Q: What is the target?

A: It is an archaeal transcriptional regulator of the ArsR family, or possibly one domain of it. The binder is a nanobody.

Q: The target sequence is: MKTLSDEEAEKFIMNILREKGKMKTGDVEKEMEKLGAKCPDESVRFLSMLRMKNKIKGKLSVEDKGWMWWI

The starting nanobody is: QVQLQESGGGLVQAGGSLRLSCAASGRTSGLHIMGWFRQAPGKEREFVAAVNLSSGSTYYADSVKGRFTISRDNAKNTVFLQMNSLKPEDTAVYYCAGVVISKGSGGHQINMYWGKGTQVTVSS

Predicted structure:
């Protein structure tokens, strides 16, 4: 398992969302883990940075019981 | 719960410089990201620059790379945007933004806060 740099983490997350579509924070973490990678800090911080940069969207969903993320 | 106050905007000639400041106050616990957006008349608000307050990593829109620098003073919860080599195309209202992330019993809370904006006008 390789801990990514900030830039690498954002890139991995973008690729996951591009390939898999809308998913929960925890699902992003699981997909990264399958690829042998992890964020250098909580993945939610990188998801939030991507959202701030207008690269992805995010919304708290009651139905899905947490934050959902998508491009 | 978080208040963001921008300052430093104004009128400047092309090629000139300005330095914007944004002070965060209130419940700043969990403030993890601060940054700048801008909005020109008739256009959508666009990302300019941001800093991860934990790692210190900085990010820039391609249109400002090499000309703008984001920096911070964490002791005061203040970020700065140094804008050099200004162009008329940089004319916009510049908004400070902050992201607070906290963990509750039911998961993460993520809140985005915005300042009122400060006008930057670059004349030819």
């Amino acid at each position: 398992m390789k801990t990514l740099s900030d830039e690498e983490a954002e890139k991995f997350i973008m690729n996951i969302l591009r390939e898999k579509g809308k998913m929960k924070t925890g699902d992003v973490e699981k997909e990264m883990e399958k690829l042998g990678a992890k964020c250098p800090d909580e993945s939610v911080r990188f998801l939030s940075m991507l959202r701030m940069k207008n690269k992805i969207k995010g919304k708290l969903s009651v139905e899905d019981k947490g934050w959902m993320w998508w491009i | 719960q978080v208040q963001l106050q921008e300052s430093g905007g104004g009128l400047v000639q092309a090629g000139g410089s300005l330095r914007l400041s944004c002070a965060a106050s209130g419940r700043t616990s969990g403030l993890h990201i601060m940054g700048w957006f801008r909005q020109a008349p008739g256009k959508e608000r666009e990302f300019v620059a941001a800093v991860n307050l934990s790692s210190g990593s900085t990010y820039y829109a391609d249109s400002v790379k090499g000309r703008f620098t984001i920096s911070r003073d964490n002791a005061k919860n203040t970020v700065f945007l140094q804008m050099n080599s200004l162009k008329p195309e940089d004319t916009a209202v510049y908004y400070c933004a902050g992201v607070v992330i906290s963990k509750g019993s039911g998961g993460h809370q993520i809140n985005m806060y915005w300042g009122k904006g400060t006008q930057v006008t670059v004349s030819s």

With each chain numbered sequentially, not by an antibody scheme, where is the site?

A: It spans the target's helical residues Asp6, Glu10 and a stretch from Val44 to Lys53, along with loop residues such as Glu42 and the strand residues Trp67 and Trp69. All structures and effects here are computed by predicting the complex, and none is measured. Each mutant is built on, and compared with, the best nanobody so far, called the incumbent.

Q: What does Ile101Met do in CDR3?

A: It is a predicted loss. Ile101 rests against the target's Arg45, whereas the mutant cannot be placed reliably. Flexible methionine may fill that spot less well than branched isoleucine.

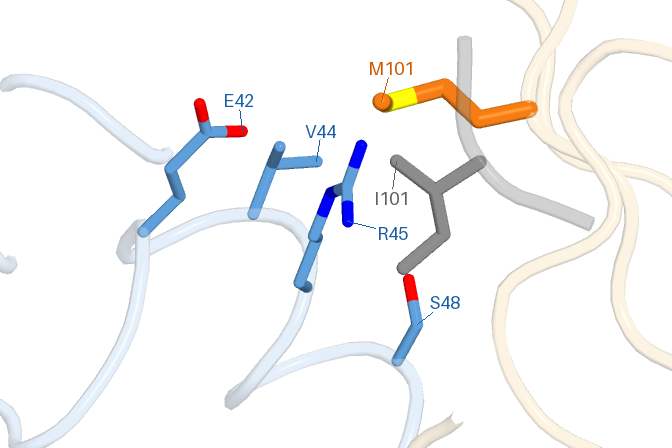
Ile101Met is shown near the target's Val44 and Arg45, with the old side chain gray, the new one orange and target residues blue. Here and below, any dashes link polar atoms that lie close in one sampled model; a bond that most other predictions lack is treated as absent in the text.

Q: What about His32Lys+Asn52Asp+His108Tyr, one in each CDR?

A: It is a large predicted gain and becomes the incumbent. In CDR2, Asn52 only grazes the target, but Asp52 forms a salt bridge with the target's Arg45, despite lying near the like-charged Asp6. Lys32 gives up histidine's contact with Arg45, hydrogen bond included, and the binder's Ser54 now leans on that arginine instead of hydrogen-bonding to it. Tyr108 keeps histidine's contact with the target's Val44 and backbone hydrogen bond to Trp67, though not, in this model, the bond to Glu42. The salt bridge is a plausible contributor, but the mutations' separate effects are unresolved.

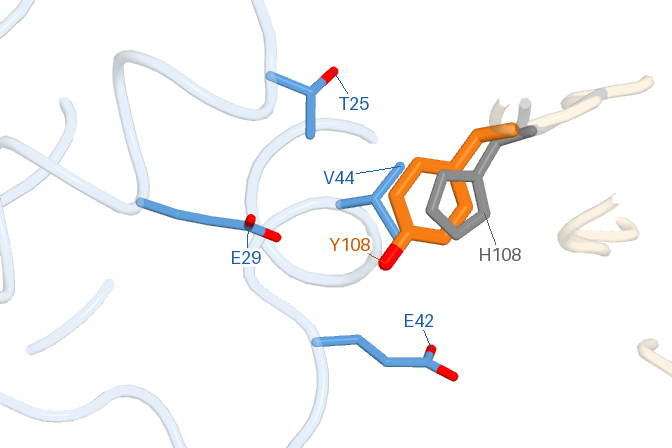
His108Tyr is shown with the target's Glu42 and Val44.

Q: And Ile33Arg+Ser55Glu+Ile110Leu?

A: This mutant comes out far behind in the prediction, with no dependable binding geometry. Ile33 in CDR1 normally lies against the target's Ser48, Met49 and Met52, a greasy setting for arginine. Ser55 in CDR2 hydrogen-bonds to the target's Asp6, which could repel glutamate. Leucine reshapes the CDR3 contact with the target's Val44, Trp67 and Trp69. Any of these could be responsible.

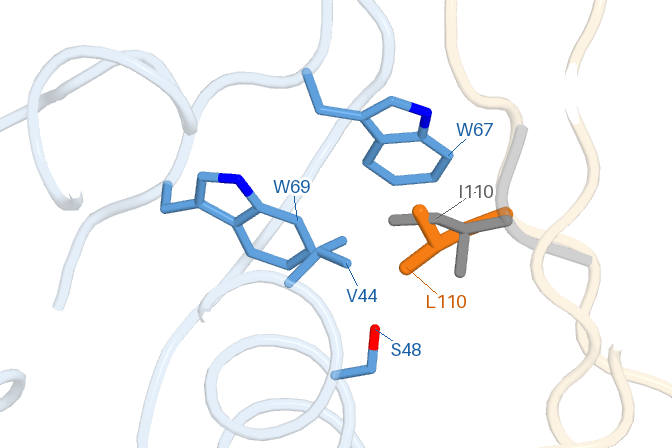
Ile110Leu, with the mutant laid onto the incumbent's pose, is shown beside the target's Val44, Trp67 and Trp69.

Q: How does Met112Arg fare in CDR3?

A: It is predicted to stabilize the complex and is carried forward. Methionine touches the target's Met52, while arginine loses that contact and sits near the target's Arg51, another positive charge. The contacts do not explain the gain.

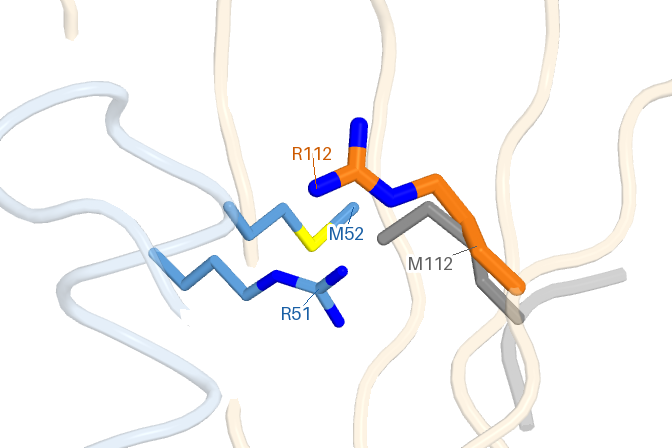
Met112Arg is shown with the target's Arg51 and Met52.

Q: What happens with Ser55Gly+Ile110Leu+Arg112His?

A: The predicted loss is large, and the mutant's placement is uncertain. Glycine lacks the hydroxyl that bonds to the target's Asp6, leucine alters the fit against its tryptophans, and histidine replaces the newly adopted arginine. Ile110Leu also appears in an earlier losing mutant, which makes it a suspect without isolating it.

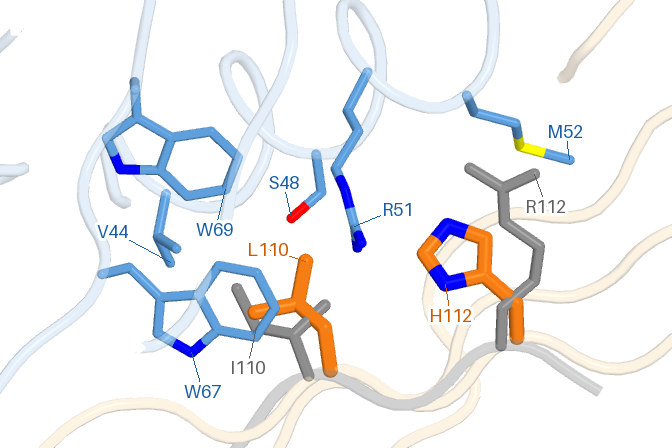
Ile110Leu and Arg112His are shown with the target's Val44, Arg51, Met52, Trp67 and Trp69.

Q: What does Gly35Phe do in CDR1?

A: It is predicted to be very harmful. Glycine just brushes the target's Met52, while phenylalanine presses against both Met49 and Met52. However, the binder's Ile33 loses touch with Ser48 and Met52, and its Lys32 and Asp52 end up near like charges, the target's Arg45 and Asp41. The ring seems to shift the interface, so extra hydrophobic contact need not help.

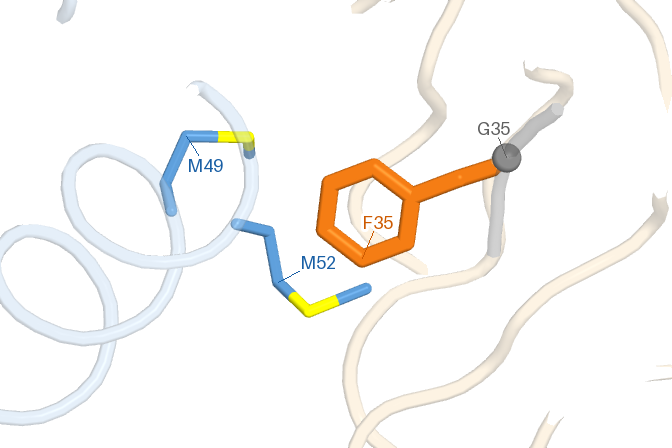
Gly35Phe is shown with the target's Met49 and Met52.

Q: How about Val51Met+Ala97Met+Ile110Ser?

A: The prediction puts it far behind and finds no clear docking arrangement. Val51 in CDR2 and Ala97 in CDR3 only skim the target's Met49 and Met52, respectively. Larger residues there might disturb the nanobody itself, while small, polar serine would cover the target's Val44 and tryptophans poorly. The blame cannot be divided.

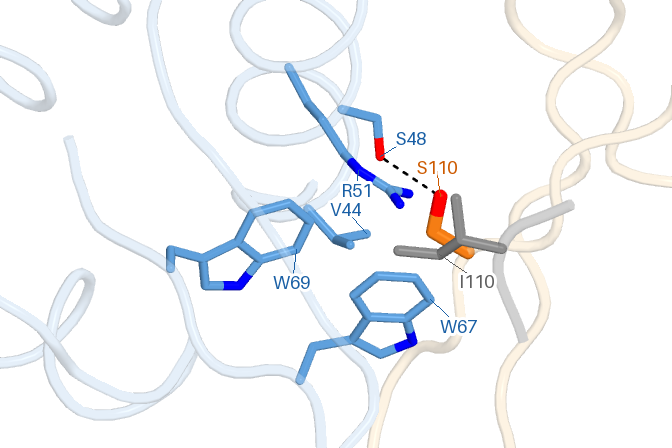
Ile110Ser is shown with the target's Val44, Trp67 and Trp69.

Q: And Ala50His in CDR2?

A: It is predicted to destabilize the complex greatly. Alanine's methyl group meets the target's Met49, and with histidine no trustworthy complex emerges. The spot is probably too tight for a polar ring.

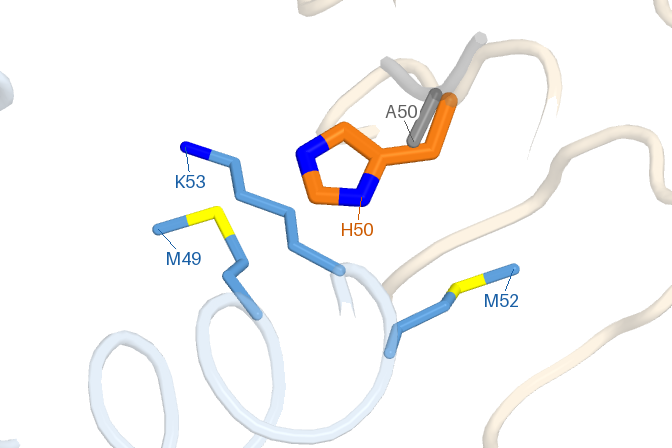
Ala50His is shown with the target's Met49, Met52 and Lys53.

Q: What is the effect of Tyr108Lys in CDR3?

A: The result is a predicted loss. In the incumbent's model, tyrosine hydrogen-bonds to the target's Glu42 and lies against both Glu42 and Val44. Lysine keeps the backbone bond to Trp67 and makes a salt bridge with Glu42, but gives up the packing, and the binder's Ser57 sits less snugly on the target's Asp6. The charge pair apparently cannot replace the ring's surface.

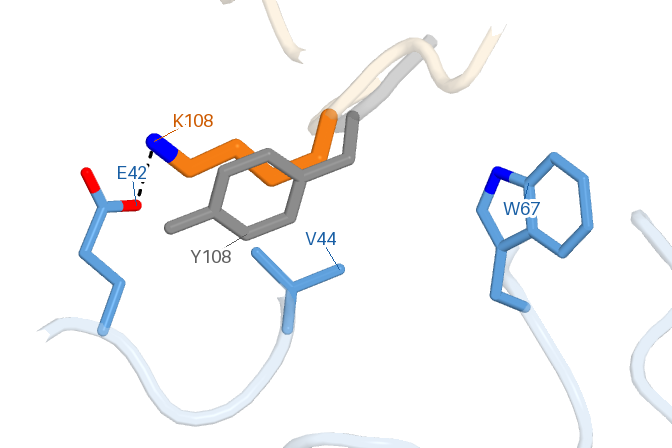
Tyr108Lys is shown with the target's Glu42, Val44 and Trp67.

Q: What about Tyr59Leu in CDR2?

A: It brings a large predicted loss. Tyrosine spreads across the target's Glu10, Met49 and Lys53 and hydrogen-bonds to Glu10, while the leucine mutant has no reliable placement. Leucine probably lacks the reach and polar tip that suit this mixed surface.

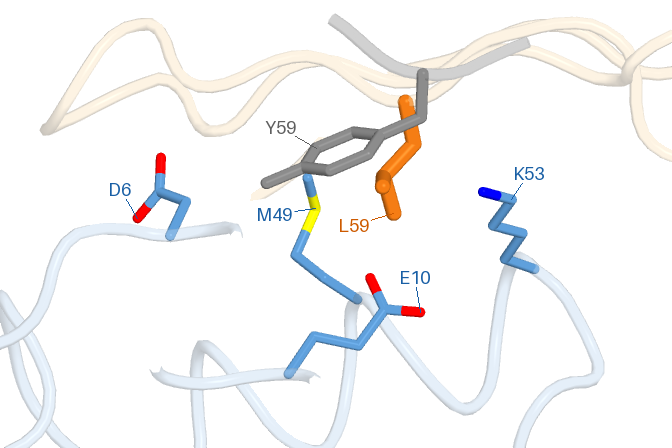
Tyr59Leu is shown with the target's Glu10, Met49 and Lys53.

Q: How does Asp52Ile fare in CDR2?

A: It falls far behind in the prediction. Isoleucine still touches the target's Arg45 and adds contact with Met49, and the binder's Phe47 reaches the target's Met52, but the salt bridge is gone. This suggests that pairing with Arg45 outweighs both the added packing and any repulsion from the target's Asp6.

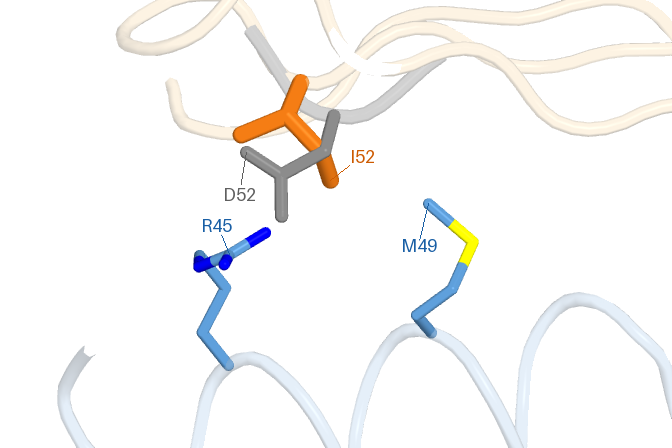
Asp52Ile is shown with the target's Arg45 and Met49.

Q: What happens with Ser55Ala+Ser57Met+Arg112Met?

A: Together they are predicted to be very harmful. Both CDR2 serines lose their hydrogen bonds to the target's Asp6: alanine hardly reaches it, and methionine merely rests on it. Met112 regains contact with the target's Met52 but undoes an earlier predicted gain. That reversal and the missing bonds may both contribute.

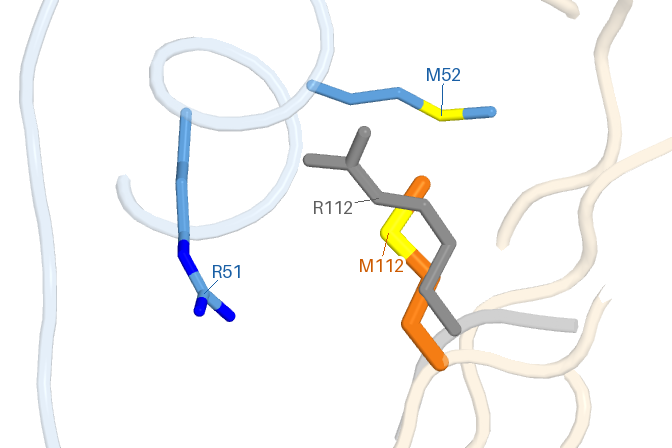
Arg112Met is shown with the target's Arg51 and Met52.

Q: And Ile33His+Gly35Asp+Tyr59Ile?

A: The predicted loss is severe, with no settled position on the target. Histidine and aspartate would bring polarity and charge toward the target's methionines, while isoleucine removes the ring that spans its Glu10, Met49 and Lys53. No single cause can be picked out.

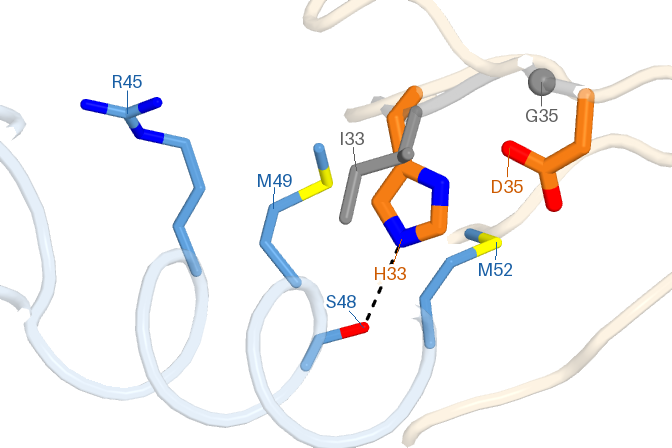
Ile33His and Gly35Asp are shown with the target's Ser48, Met49 and Met52.

Q: What does Ser55Asn+Tyr59Ile+Arg112Thr do?

A: It is predicted to destabilize the complex sharply, leaving its geometry uncertain. Asparagine changes the group that bonds to the target's Asp6, and threonine replaces the arginine near the target's Arg51. Losing Tyr59 could be enough, judging by Tyr59Leu, but isoleucine is not isolated here.

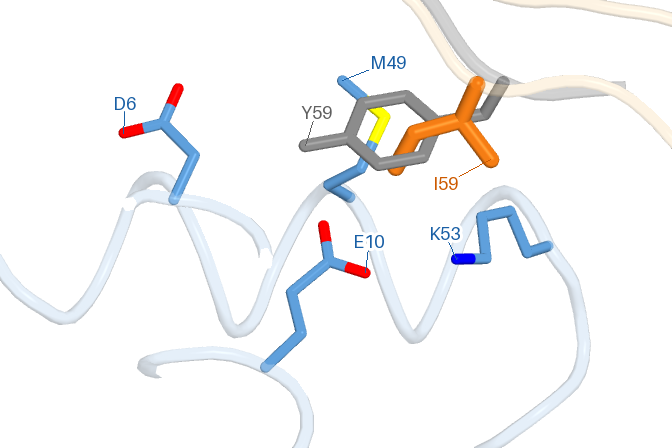
Tyr59Ile is shown with the target's Glu10, Met49 and Lys53.

Q: How about Ile101Val in CDR3?

A: It comes out far behind in the prediction. Isoleucine touches the target's Val44 and Arg45 in the incumbent, while valine, one carbon smaller, reaches only Val44. Since methionine also loses, both length and shape seem to matter.

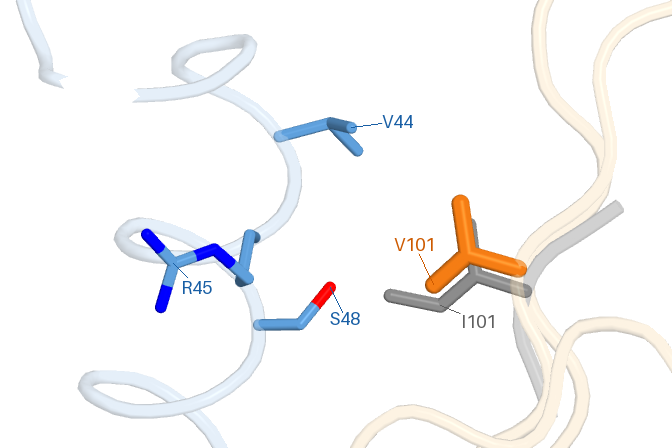
Ile101Val is shown with the target's Val44 and Arg45.

Q: What is the effect of Ser54Val in CDR2?

A: It is predicted to be helpful and becomes the incumbent. Both residues lie against the target's Arg45, and serine has no hydrogen bond to it at this stage. Valine may cover the arginine's hydrocarbon stem better, although the contacts show no new partner and the binder's Ser57 loses its packing against the target's Asp6.

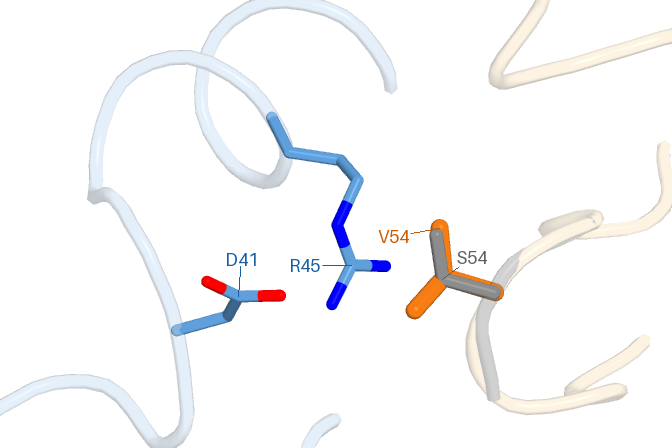
Ser54Val is shown with the target's Asp41 and Arg45.

Q: And Ile33Gly in CDR1?

A: It is a large predicted loss. Isoleucine covers the target's Ser48, Met49 and Met52, whereas glycine scarcely meets the methionines. The binder's Ala50 also loses Met49. Its Asp52, Val99 and Ile101 pick up contacts, but these apparently cannot make up for the missing side chain.

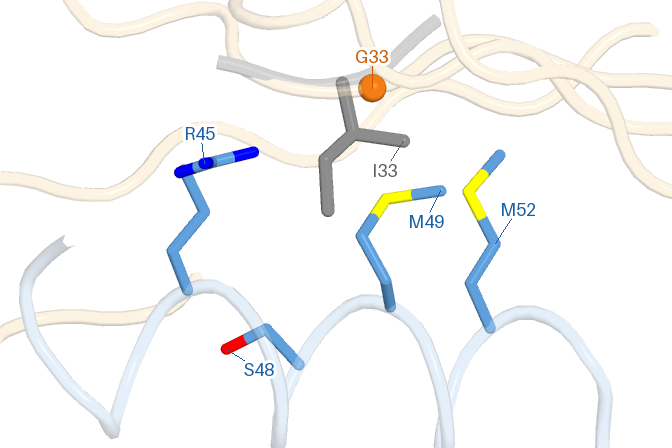
Ile33Gly is shown with the target's Ser48, Met49 and Met52.

Q: Which design is best overall?

A: The nanobody carrying His32Lys+Asn52Asp+Ser54Val+His108Tyr+Met112Arg comes out far ahead of the start, with a confidently predicted interface. Its sequence is: QVQLQESGGGLVQAGGSLRLSCAASGRTSGLKIMGWFRQAPGKEREFVAAVDLVSGSTYYADSVKGRFTISRDNAKNTVFLQMNSLKPEDTAVYYCAGVVISKGSGGYQINRYWGKGTQVTVSS

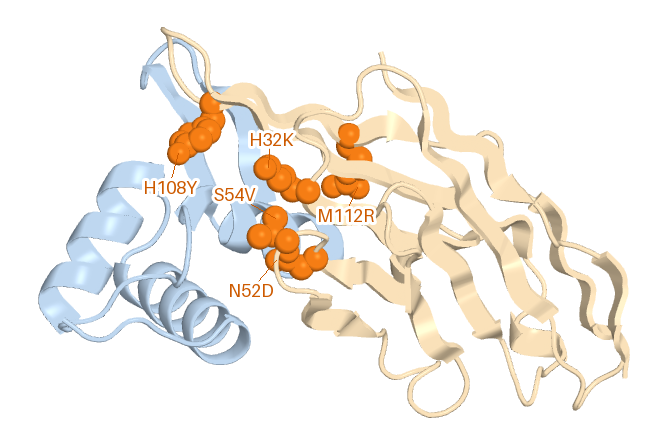
The whole final complex is shown with the target pale blue, the binder pale orange and side chains that differ from the start as orange spheres.

Q: What does this target want from a binder?

A: The predictions favor surrounding the target's Arg45 with an acidic partner, Asp52, and closely fitting nonpolar residues, Val54 and Ile101. Over the target's Met49 and Met52 they favor hydrophobic Ile33 with small neighbors, Ala50 and Gly35. They also favor broad rings: Tyr59 across the target's Glu10, Met49 and Lys53, and Tyr108 against its Glu42 and Val44. Arg112 is preferred to methionine for unclear reasons.

The hydroxyls of Ser55 and Ser57 at the target's Asp6, and Ile110 against its Val44 and tryptophans, look worth keeping, though that evidence comes only from combined mutations. The predictions argue against bulky rings at binder positions 35 and 50, shrinking Ile33 or Ile101, replacing either tyrosine's ring with a chain, and trading Asp52's charge for hydrophobic contact.